# Redesigning an antibody Fv against a DUF5615 protein

The starting design is an antibody Fv modelled against a DUF5615 domain-containing protein from Desulfuromonadales. All structures here are predicted, and every binding outcome is computed from them rather than measured.

Target sequence: MKPASKVLTDENVSPRVVAFLRSSGFDVYDIKEQGLFGLADREVLALAQTEQRFVITHDADFGMLAINQGMPFTAIIYIRLRNLSPAAVINVINRFLQTEVDIATGMLVVIEEDRIRVRTL

Starting design: VH: EVKLEESGGGLVQPGGSMKLSCVASGFTSDNVTINWVRQSPEKGLEWVAEIFLLTPIEVTYYAESVKGRFTISSDKSKRSVYLQMNNLRAEDTGIYFCSLLDDELLYWGQGTLVTVSS VL: QAVVTQESALTTSPGETVTLTCRSSTGAIKSTHNVNWVQEKPDHLFTGLIGGTTKRLPGVPARFSGSLIGDKAALTITGAQTDDEAIYFCALDTNDGWVFGGGTKLTVL

Co-folded model of the target and the binder:
């Protein structure tokens, strides 16, 4: 994933993670900064598609919406960790950024402690 | 073995400035977080600031009580992290600890005393 | 902003098992959180005991263990010793930064 990519961070993504993404060069649209608390997941996904942004989330439901219900999306980056503390999330995303994996439209990317799984839909 | 050594504390007048240093070594992860945490009788332990030492970037984050007055920075060649404290107030008085997060584990230094008093 | 609450004081005896607890105002502490336990001895000597909620730091005696009990994090000392008399802090890595409890003063008589 390239720096300067446009991303949307879900309500549950820590402000410390948002700060990290911006320091890494991402154009971040953060749901919390916009005052958009309590949006349903399908509303968040629809907004991200309208903004042509990759969704970054801790919530498996975005993948379900894309796969099972066929909702349009740009890309989904699902952070699936046993430890979801902001430090752990930042470390995992930083390792992913070092791998030169290029994210394209239609990808569901699952980032875990020791692996990255990519599914193109 | 993780080792942390703080220095630079002392007595300072309100409105003054002070720079703390932390030398860190012995950690195994390529990416660690260094925190400044202070202790006072009135507030107990209070997190102040962090710096994520990531490759190729560094990311900082601050407690609301110190934003705009304190700046955390690093010099990797010296294995050092610094806390620049400006416009100091009496309530900034305390023992300042450098704390290193390696993976999920917090390690602690010995602390350095900062006294802000007329 | 989260508030972390601990017992202010507990008393135990050598050889006894004692459990200290840590509660967050923002909800249950879960396995996805990172809780650390830190021991303070005179003069402000801080030693990390537990991180990742359950993992002992290197060199920490096996009598110290971390767990989740209901909605709380817990530090259990199995077979307390007189030199375990100290103040024990719970630290929680929250979305807005680390938050520390007020500390539990453990007396061993």
């Amino acid at each position: 994933m390239k720096p300067a990519s446009k991303v949307l961070t879900d309500e549950n993504v820590s402000p410390r993670v948002v700060a990290f993404l911006r320091s890494s060069g991402f154009d971040v649209y953060d749901i919390k900064e916009q005052g958009l608390f309590g949006l349903a997941d399908r509303e968040v996904l629809a907004l991200a598609q309208t903004e042509q942004r990759f969704v970054i989330t801790h919530d498996a439901d975005f993948g379900m919406l894309a796969i099972n219900q066929g909702m349009p999306f740009t890309a989904i980056i699902y952070i699936r960790l046993r430890n979801l503390s902001p430090a752990a999330v930042i470390n995992v995303i930083n390792r992913f950024l070092q791998t030169e994996v290029d994210i394209a439209t239609g990808m569901l990317v699952v980032i875990e402690e020791d692996r990255i799984r990519v599914r193109t839909l | 073995e993780v080792k942390l050594e703080e220095s630079g504390g002392g007595l300072v007048q309100p409105g003054g400035s002070m720079k703390l240093s932390c030398v860190a070594s012995g950690f195994t992860s390529d990416n660690v977080t260094i925190n400044w945490v202070r202790q006072s009788p009135e507030k107990g332990l209070e997190w102040v600031a962090e710096i994520f030492l990531l490759t190729p970037i560094e990311v900082t984050y601050y407690a609301e009580s110190v934003k705009g007055r304190f700046t955390i920075s690093s010099d990797k060649s010296k294995r050092s992290v610094y806390l620049q404290m400006n416009n100091l107030r009496a309530e900034d008085t305390g023992i300042y600890f450098c704390s290193l997060l390696d993976d999920e584990l917090l390690y602690w230094g010995q602390g350095t005393l900062v006294t802000v008093s007329s | 902003q989260a508030v972390v609450t601990q017992e202010s004081a507990l008393t135990t005896s050598p050889g006894e098992t004692v459990t200290l607890t840590c509660r967050s105002s923002t909800g249950a502490i879960k396995s996805t959180h990172n809780v650390n336990w830190v021991q303070e001895k005179p003069d402000h000597l801080f030693t990390g005991l537990i991180g990742g909620t359950t993992k002992r730091l290197p060199g920490v005696p096996a009598r110290f263990s971390g767990s989740l009990i209901g909605d709380k994090a817990a530090l259990t000392i199995t077979g307390a010793q007189t030199d375990d008399e100290a103040i024990y802090f719970c630290a929680l890595d929250t979305n807005d930064g680390w938050v520390f409890g007020g500390g539990t003063k453990l007396t061993v008589l």

Residues are numbered sequentially along each chain, without an antibody numbering scheme.

Heavy-chain CDR-H2 lies across target helices, with Phe52 against Ala87 and Ile90, and Leu54 against Phe20, Ile90 and Asn94. Heavy-chain Glu50 and light-chain Asp93 form salt bridges with target Arg16. The light-chain loops also reach target loop residues Ser14, Leu84 and Ser85.

## Step 1: heavy-chain E50A and light-chain D96N

Is predicted binding gained or reduced with these replacements?

Result: Greatly reduced, and the pair is dropped. Heavy-chain Glu50 pairs with target Arg16, while light-chain Asp96 in CDR-L3 only grazes Pro15 and Arg16. The variant has no reliable pose. Both replacements remove negative charge near the arginine, but the missing salt bridge is the likelier cause.

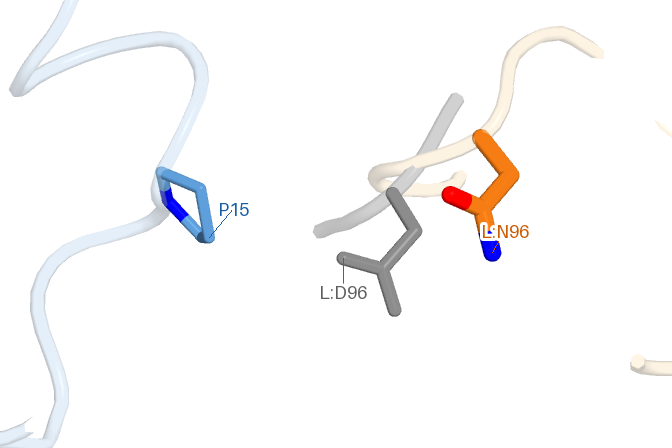
Light-chain D96N beside target Pro15, with the old side chain gray, the new one orange and the target blue. Dashes in these pictures mark polar contacts in a single prediction; the text counts only contacts that most of the models share.

## Step 2: heavy-chain N31K and F52G

Would these replacements compromise the binder's predicted hold on the target?

Result: Yes, severely, so neither is kept. Heavy-chain Asn31 in CDR-H1 brushes target Asn91 and Asn94, and Phe52 covers Ala87 and Ile90. With lysine and glycine, the model cannot place the binder with confidence. Removing an aromatic ring from a nonpolar patch is plausibly costly, though the added positive charge may contribute.

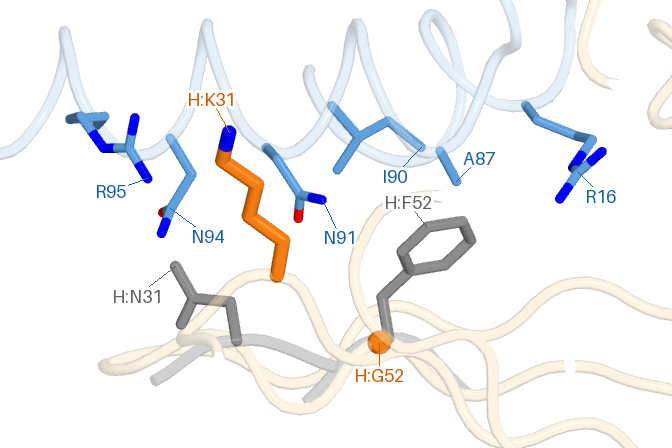
Heavy-chain N31K and F52G near target Ala87, Ile90, Asn91 and Asn94.

## Step 3: heavy-chain T33I and L54R

In the computational model, do these replacements tighten or loosen the complex?

Result: They loosen it and are discarded. Heavy-chain Ile33 in CDR-H1 rests against target Ala87, which threonine hardly reaches. Arg54, however, gives up leucine's packing on Phe20, Ile90 and Asn94 and only skims Asn94 and Gln98. Heavy-chain Ile57 also leaves Phe20. A charged side chain probably suits this largely hydrophobic spot poorly.

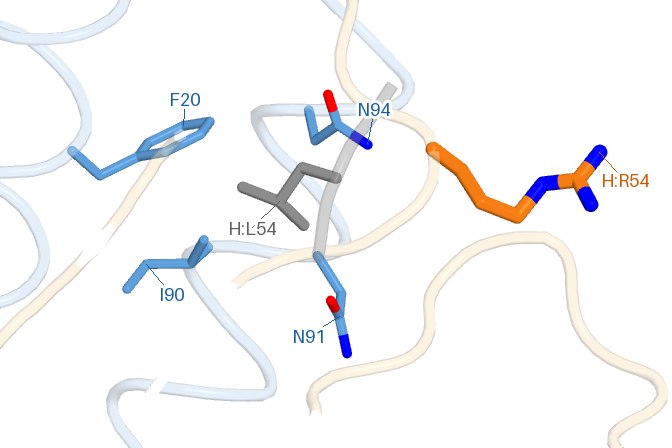
Heavy-chain L54R with target Phe20, Ile90, Asn91 and Asn94.

## Step 4: light-chain D93G and D96E

How does this pair change predicted affinity for the target?

Result: It probably lowers it sharply, and the starting design stays. Light-chain Asp93 in CDR-L3 bridges to target Arg16 and lies against Ser85, whereas Asp96 is peripheral. No dependable pose emerges for the variant. Glycine cannot form the salt bridge, and a longer acid at position 96 apparently does not compensate.

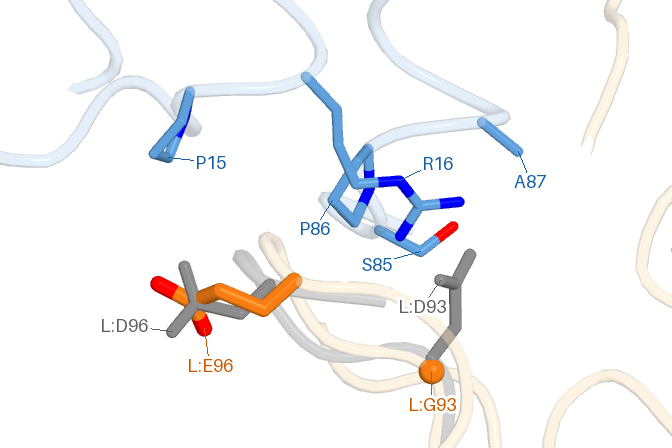
Light-chain D93G and D96E, laid onto the earlier pose, near target Pro15, Arg16 and Ser85.

## Step 5: heavy-chain L54F and light-chain D93Y

What is the expected effect of these replacements on binding?

Result: Strongly unfavourable, and both are set aside. Aromatic rings replace the heavy-chain leucine on target Phe20 and Ile90 and the light-chain aspartate at Arg16, leaving the binder's position uncertain. Tyrosine lacks the charge for a salt bridge, and either ring could crowd the interface. Their effects cannot be separated.

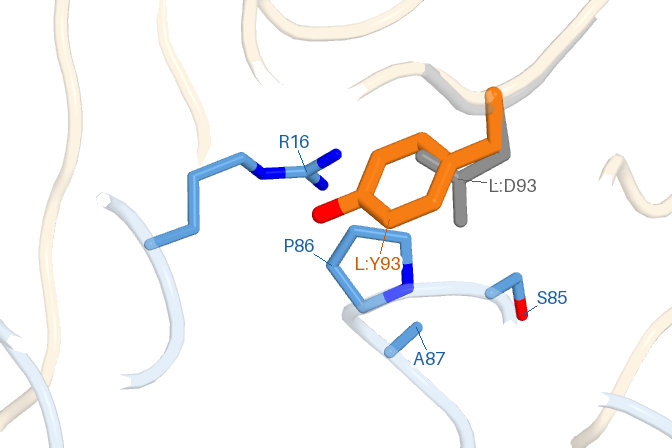
Light-chain D93Y, laid onto the earlier pose, with target Arg16, Ser85, Pro86 and Ala87.

## Step 6: light-chain D93E and T94V

Is computed binding gained or reduced with this pair?

Result: Reduced, so it is not carried forward. Light-chain Glu93 keeps the salt bridge to target Arg16 and the contact with Ser85, adds packing on Arg16 and Pro86, and hydrogen-bonds to the Ala87 backbone. Val94 preserves threonine's backbone hydrogen bond to Arg16. These contacts do not explain the decline.

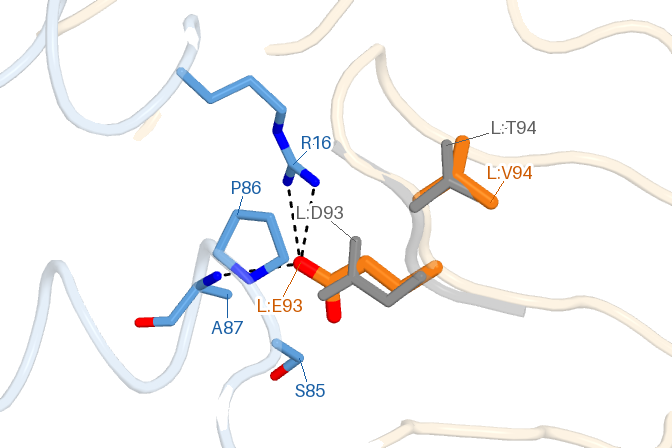
Light-chain D93E and T94V near target Arg16, Ser85, Pro86 and Ala87.

## Step 7: heavy-chain N31D and light-chain N95H

Would these replacements be likely to compromise the modelled hold?

Result: Unlikely; the hold is predicted to tighten, making this the best design so far. Light-chain His95 in CDR-L3 retains asparagine's packing and backbone hydrogen bond at target Ser14, and also reaches Asn12. Heavy-chain Asp31, like the asparagine before it, only brushes Asn91 and Asn94. The ring's wider coverage may explain the gain, although the new charge could also help.

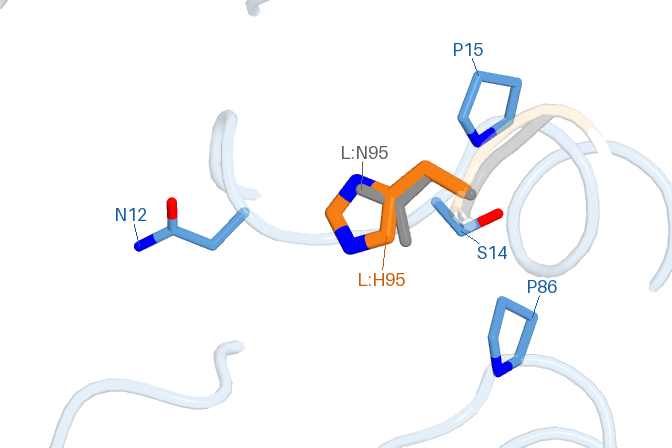
Light-chain N95H with target Asn12, Ser14, Pro15 and Pro86.

## Step 8: heavy-chain P56N and light-chain H95Y

Does the modelled complex tighten or loosen with these replacements?

Result: It tightens, and both join the best design so far. Heavy-chain Asn56 in CDR-H2 hydrogen-bonds to target Gln98, which proline scarcely meets. Light-chain Tyr95 keeps histidine's contacts, spreads onto Val13, Pro15 and Lys32, and adds hydrogen bonds to Lys32 and the Glu11 backbone. A broad ring with a polar tip seems suited to this mixed surface, but either replacement could drive the improvement.

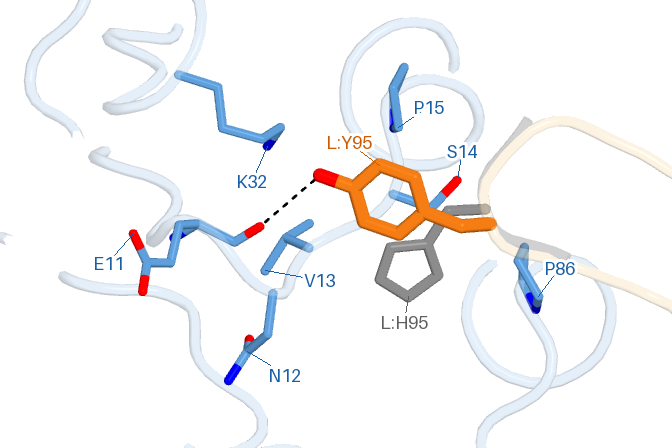
Light-chain H95Y with target Glu11, Asn12, Val13, Ser14, Pro15 and Lys32.

## Step 9: light-chain S31T and D96N

How does this pair change computed affinity?

Result: It probably leaves it about the same, and the step 8 design stays. Light-chain position 31 in CDR-L1 remains at the fringe of target Arg82, as does position 96 at Pro15 and Arg16. The tolerance of D96N here points to E50A as the problem in step 1, although the surrounding design has since changed.

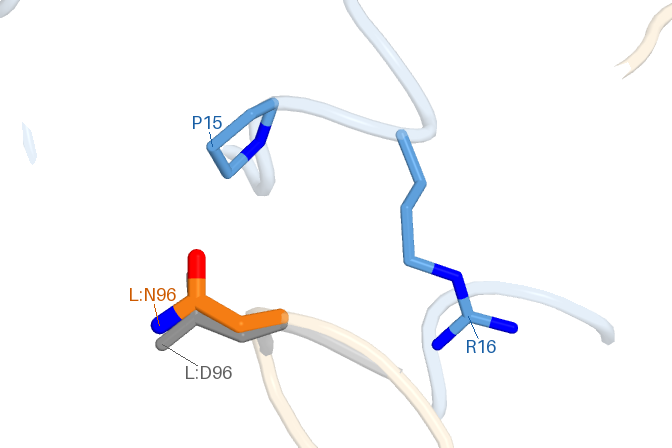
Light-chain D96N beside target Pro15 and Arg16.

## Step 10: heavy-chain L54G and light-chain G97D

How would you characterise the predicted effect of these replacements?

Result: Unfavourable; predicted binding suffers, and neither is retained. Heavy-chain Leu54 sits against target Phe20 and Asn94, but glycine makes no lasting contact. Heavy-chain Phe52 also leaves Ala87, and Thr55 loses its backbone hydrogen bond to Asn94. Light-chain position 97 in CDR-L3 only grazes Arg16 either way, so the missing leucine is the more likely cause.

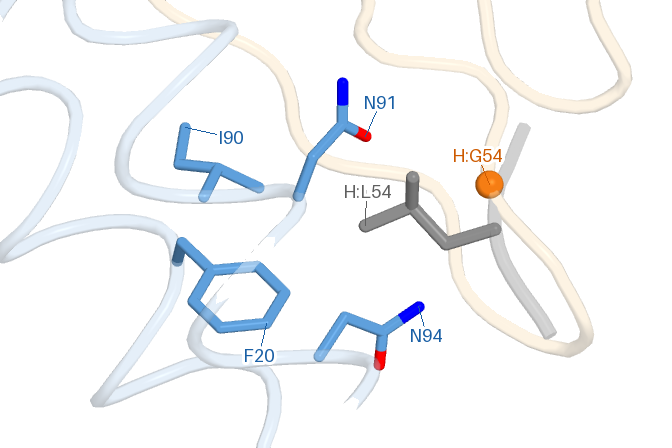
Heavy-chain L54G with target Phe20, Ile90, Asn91 and Asn94.

## Step 11: light-chain T32Y and Y95W

Is modelled binding gained or reduced with this pair?

Result: Markedly reduced, and the pair is rejected. Light-chain Tyr32 in CDR-L1 keeps threonine's packing and backbone-to-backbone hydrogen bond with target Leu84. Trp95 covers the same residues as tyrosine but loses the hydrogen bonds to Glu11, Ser14 and Lys32. This suggests that ring size alone is insufficient at position 95, though a cost from the bulkier Tyr32 remains possible.

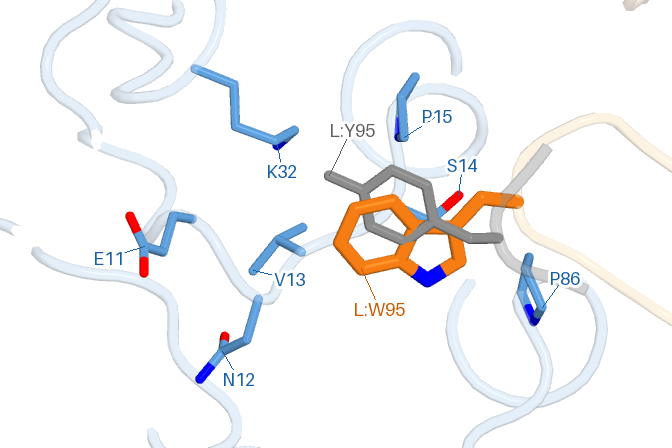
Light-chain Y95W with target Glu11, Asn12, Val13, Ser14, Pro15 and Lys32.

## Step 12: heavy-chain E104Y and light-chain G97E

Would these replacements compromise the predicted hold on the target?

Result: Unlikely; the modelled hold tightens, and this becomes the best design so far. In heavy-chain CDR-H3, Tyr104 trades glutamate's hydrogen bond to target Asn83 for packing across Asn83, Ser85 and Ala88. Light-chain His33 gains a backbone hydrogen bond to Asn83. A flat ring plausibly suits these small, uncharged residues. Light-chain Glu97 makes only glancing contact with Arg16, though its charge may contribute.

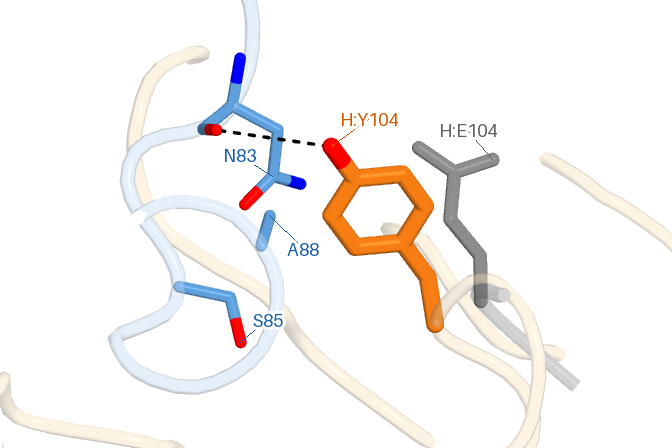
Heavy-chain E104Y with target Asn83, Ser85 and Ala88.

## Step 13: heavy-chain E50D and light-chain D93Q

In the model, do these replacements tighten or loosen the complex?

Result: They loosen it greatly, and the step 12 design stays. Heavy-chain Glu50 and light-chain Asp93 both form salt bridges with target Arg16. With one shortened and the other neutralised, the model finds no trustworthy pose. The arginine may need both the right charge and the right reach from its partners.

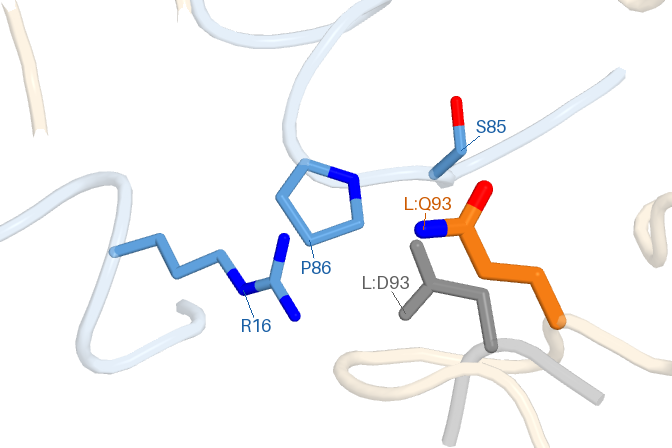
Light-chain D93Q with target Arg16, Ser85 and Pro86.

## Step 14: heavy-chain L54Q and I57E

How does this pair change expected affinity?

Result: It probably lowers it substantially, and both are dropped. Heavy-chain Leu54 lies on target Phe20, Ile90 and Asn94, and Ile57 on Ser23. Neither glutamine nor glutamate keeps a stable contact, and the binder takes a different pose. Polar side chains probably cannot replace the hydrophobic packing that seats CDR-H2 on these helices.

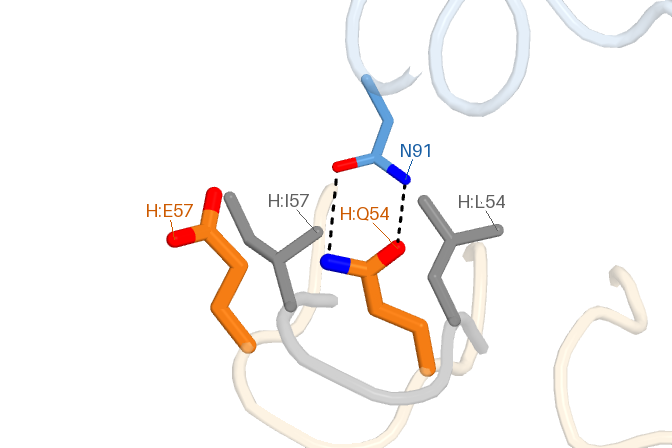
Heavy-chain L54Q and I57E near target Asn91, with the old binder laid onto the new pose.

## Step 15: light-chain T32S and N34D

What effect are these replacements predicted to have on binding?

Result: An unfavourable one, so neither is kept. Light-chain Ser32 preserves threonine's contacts with target Leu84, and position 34, also in CDR-L1, stays marginal to Asn83 and Ser85. Heavy-chain Tyr104 loses contact with Ser85 while light-chain Tyr95 gains it. These small shifts offer no clear explanation.

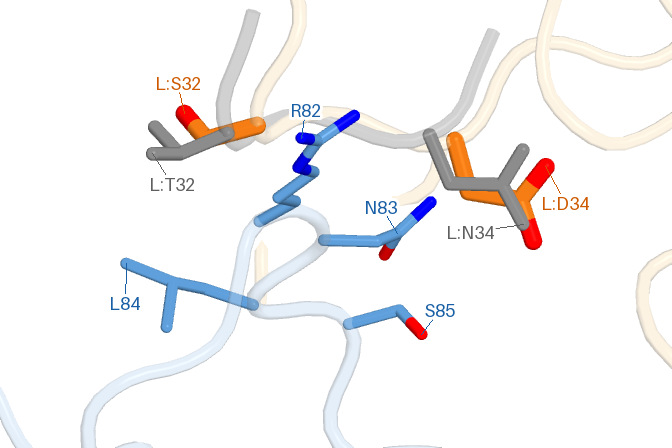
Light-chain T32S and N34D near target Arg82, Asn83, Leu84 and Ser85.

## The overall best design

The step 12 design is the best overall, with a confidently modelled interface and far better predicted binding than the start. It carries heavy-chain N31D, P56N and E104Y, and light-chain N95Y and G97E.

Final design: VH: EVKLEESGGGLVQPGGSMKLSCVASGFTSDDVTINWVRQSPEKGLEWVAEIFLLTNIEVTYYAESVKGRFTISSDKSKRSVYLQMNNLRAEDTGIYFCSLLDDYLLYWGQGTLVTVSS VL: QAVVTQESALTTSPGETVTLTCRSSTGAIKSTHNVNWVQEKPDHLFTGLIGGTTKRLPGVPARFSGSLIGDKAALTITGAQTDDEAIYFCALDTYDEWVFGGGTKLTVL

Some contacts differ from those in earlier models. Heavy-chain Asn56 now hydrogen-bonds to target Asn94. Light-chain Tyr95 keeps its backbone hydrogen bond to Ser14 but lies against Leu84 and Pro86, so its exact placement is uncertain.

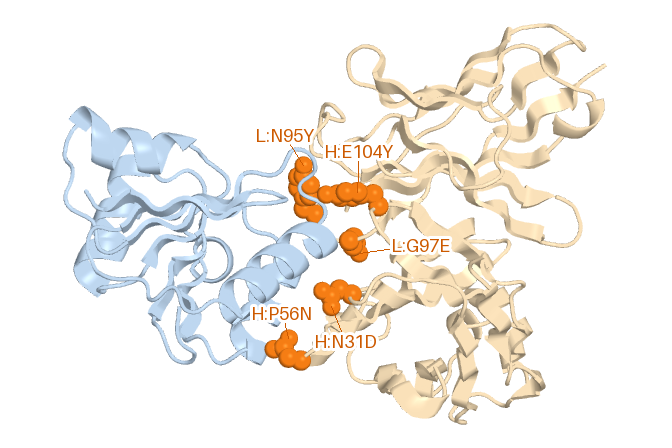
The whole final complex, with the target pale blue, the binder pale orange and side chains that differ from the start as orange spheres.

## What this target wants from a binder

The predictions favour acidic partners for target Arg16, specifically heavy-chain Glu50 and light-chain Asp93. On the helical patch around Phe20, Ala87 and Ile90, they favour hydrophobic heavy-chain Phe52 and Leu54, with Ile57 nearby at Ser23 and a polar Asn56 near Asn94 and Gln98.

They also favour tyrosine at light-chain 95, beside target Ser14, and at heavy-chain 104, across Asn83, Ser85 and Ala88. Light-chain Thr32 is best retained against Leu84, while light-chain positions 31 and 96 appear to tolerate conservative changes.

The models argue against neutralising or resizing the Arg16 partners, removing the heavy-chain Phe52 ring, exchanging Leu54 for charged, polar, aromatic or glycine residues, and putting tryptophan at light-chain 95. Because the replacements come in pairs, each single-position preference remains an inference.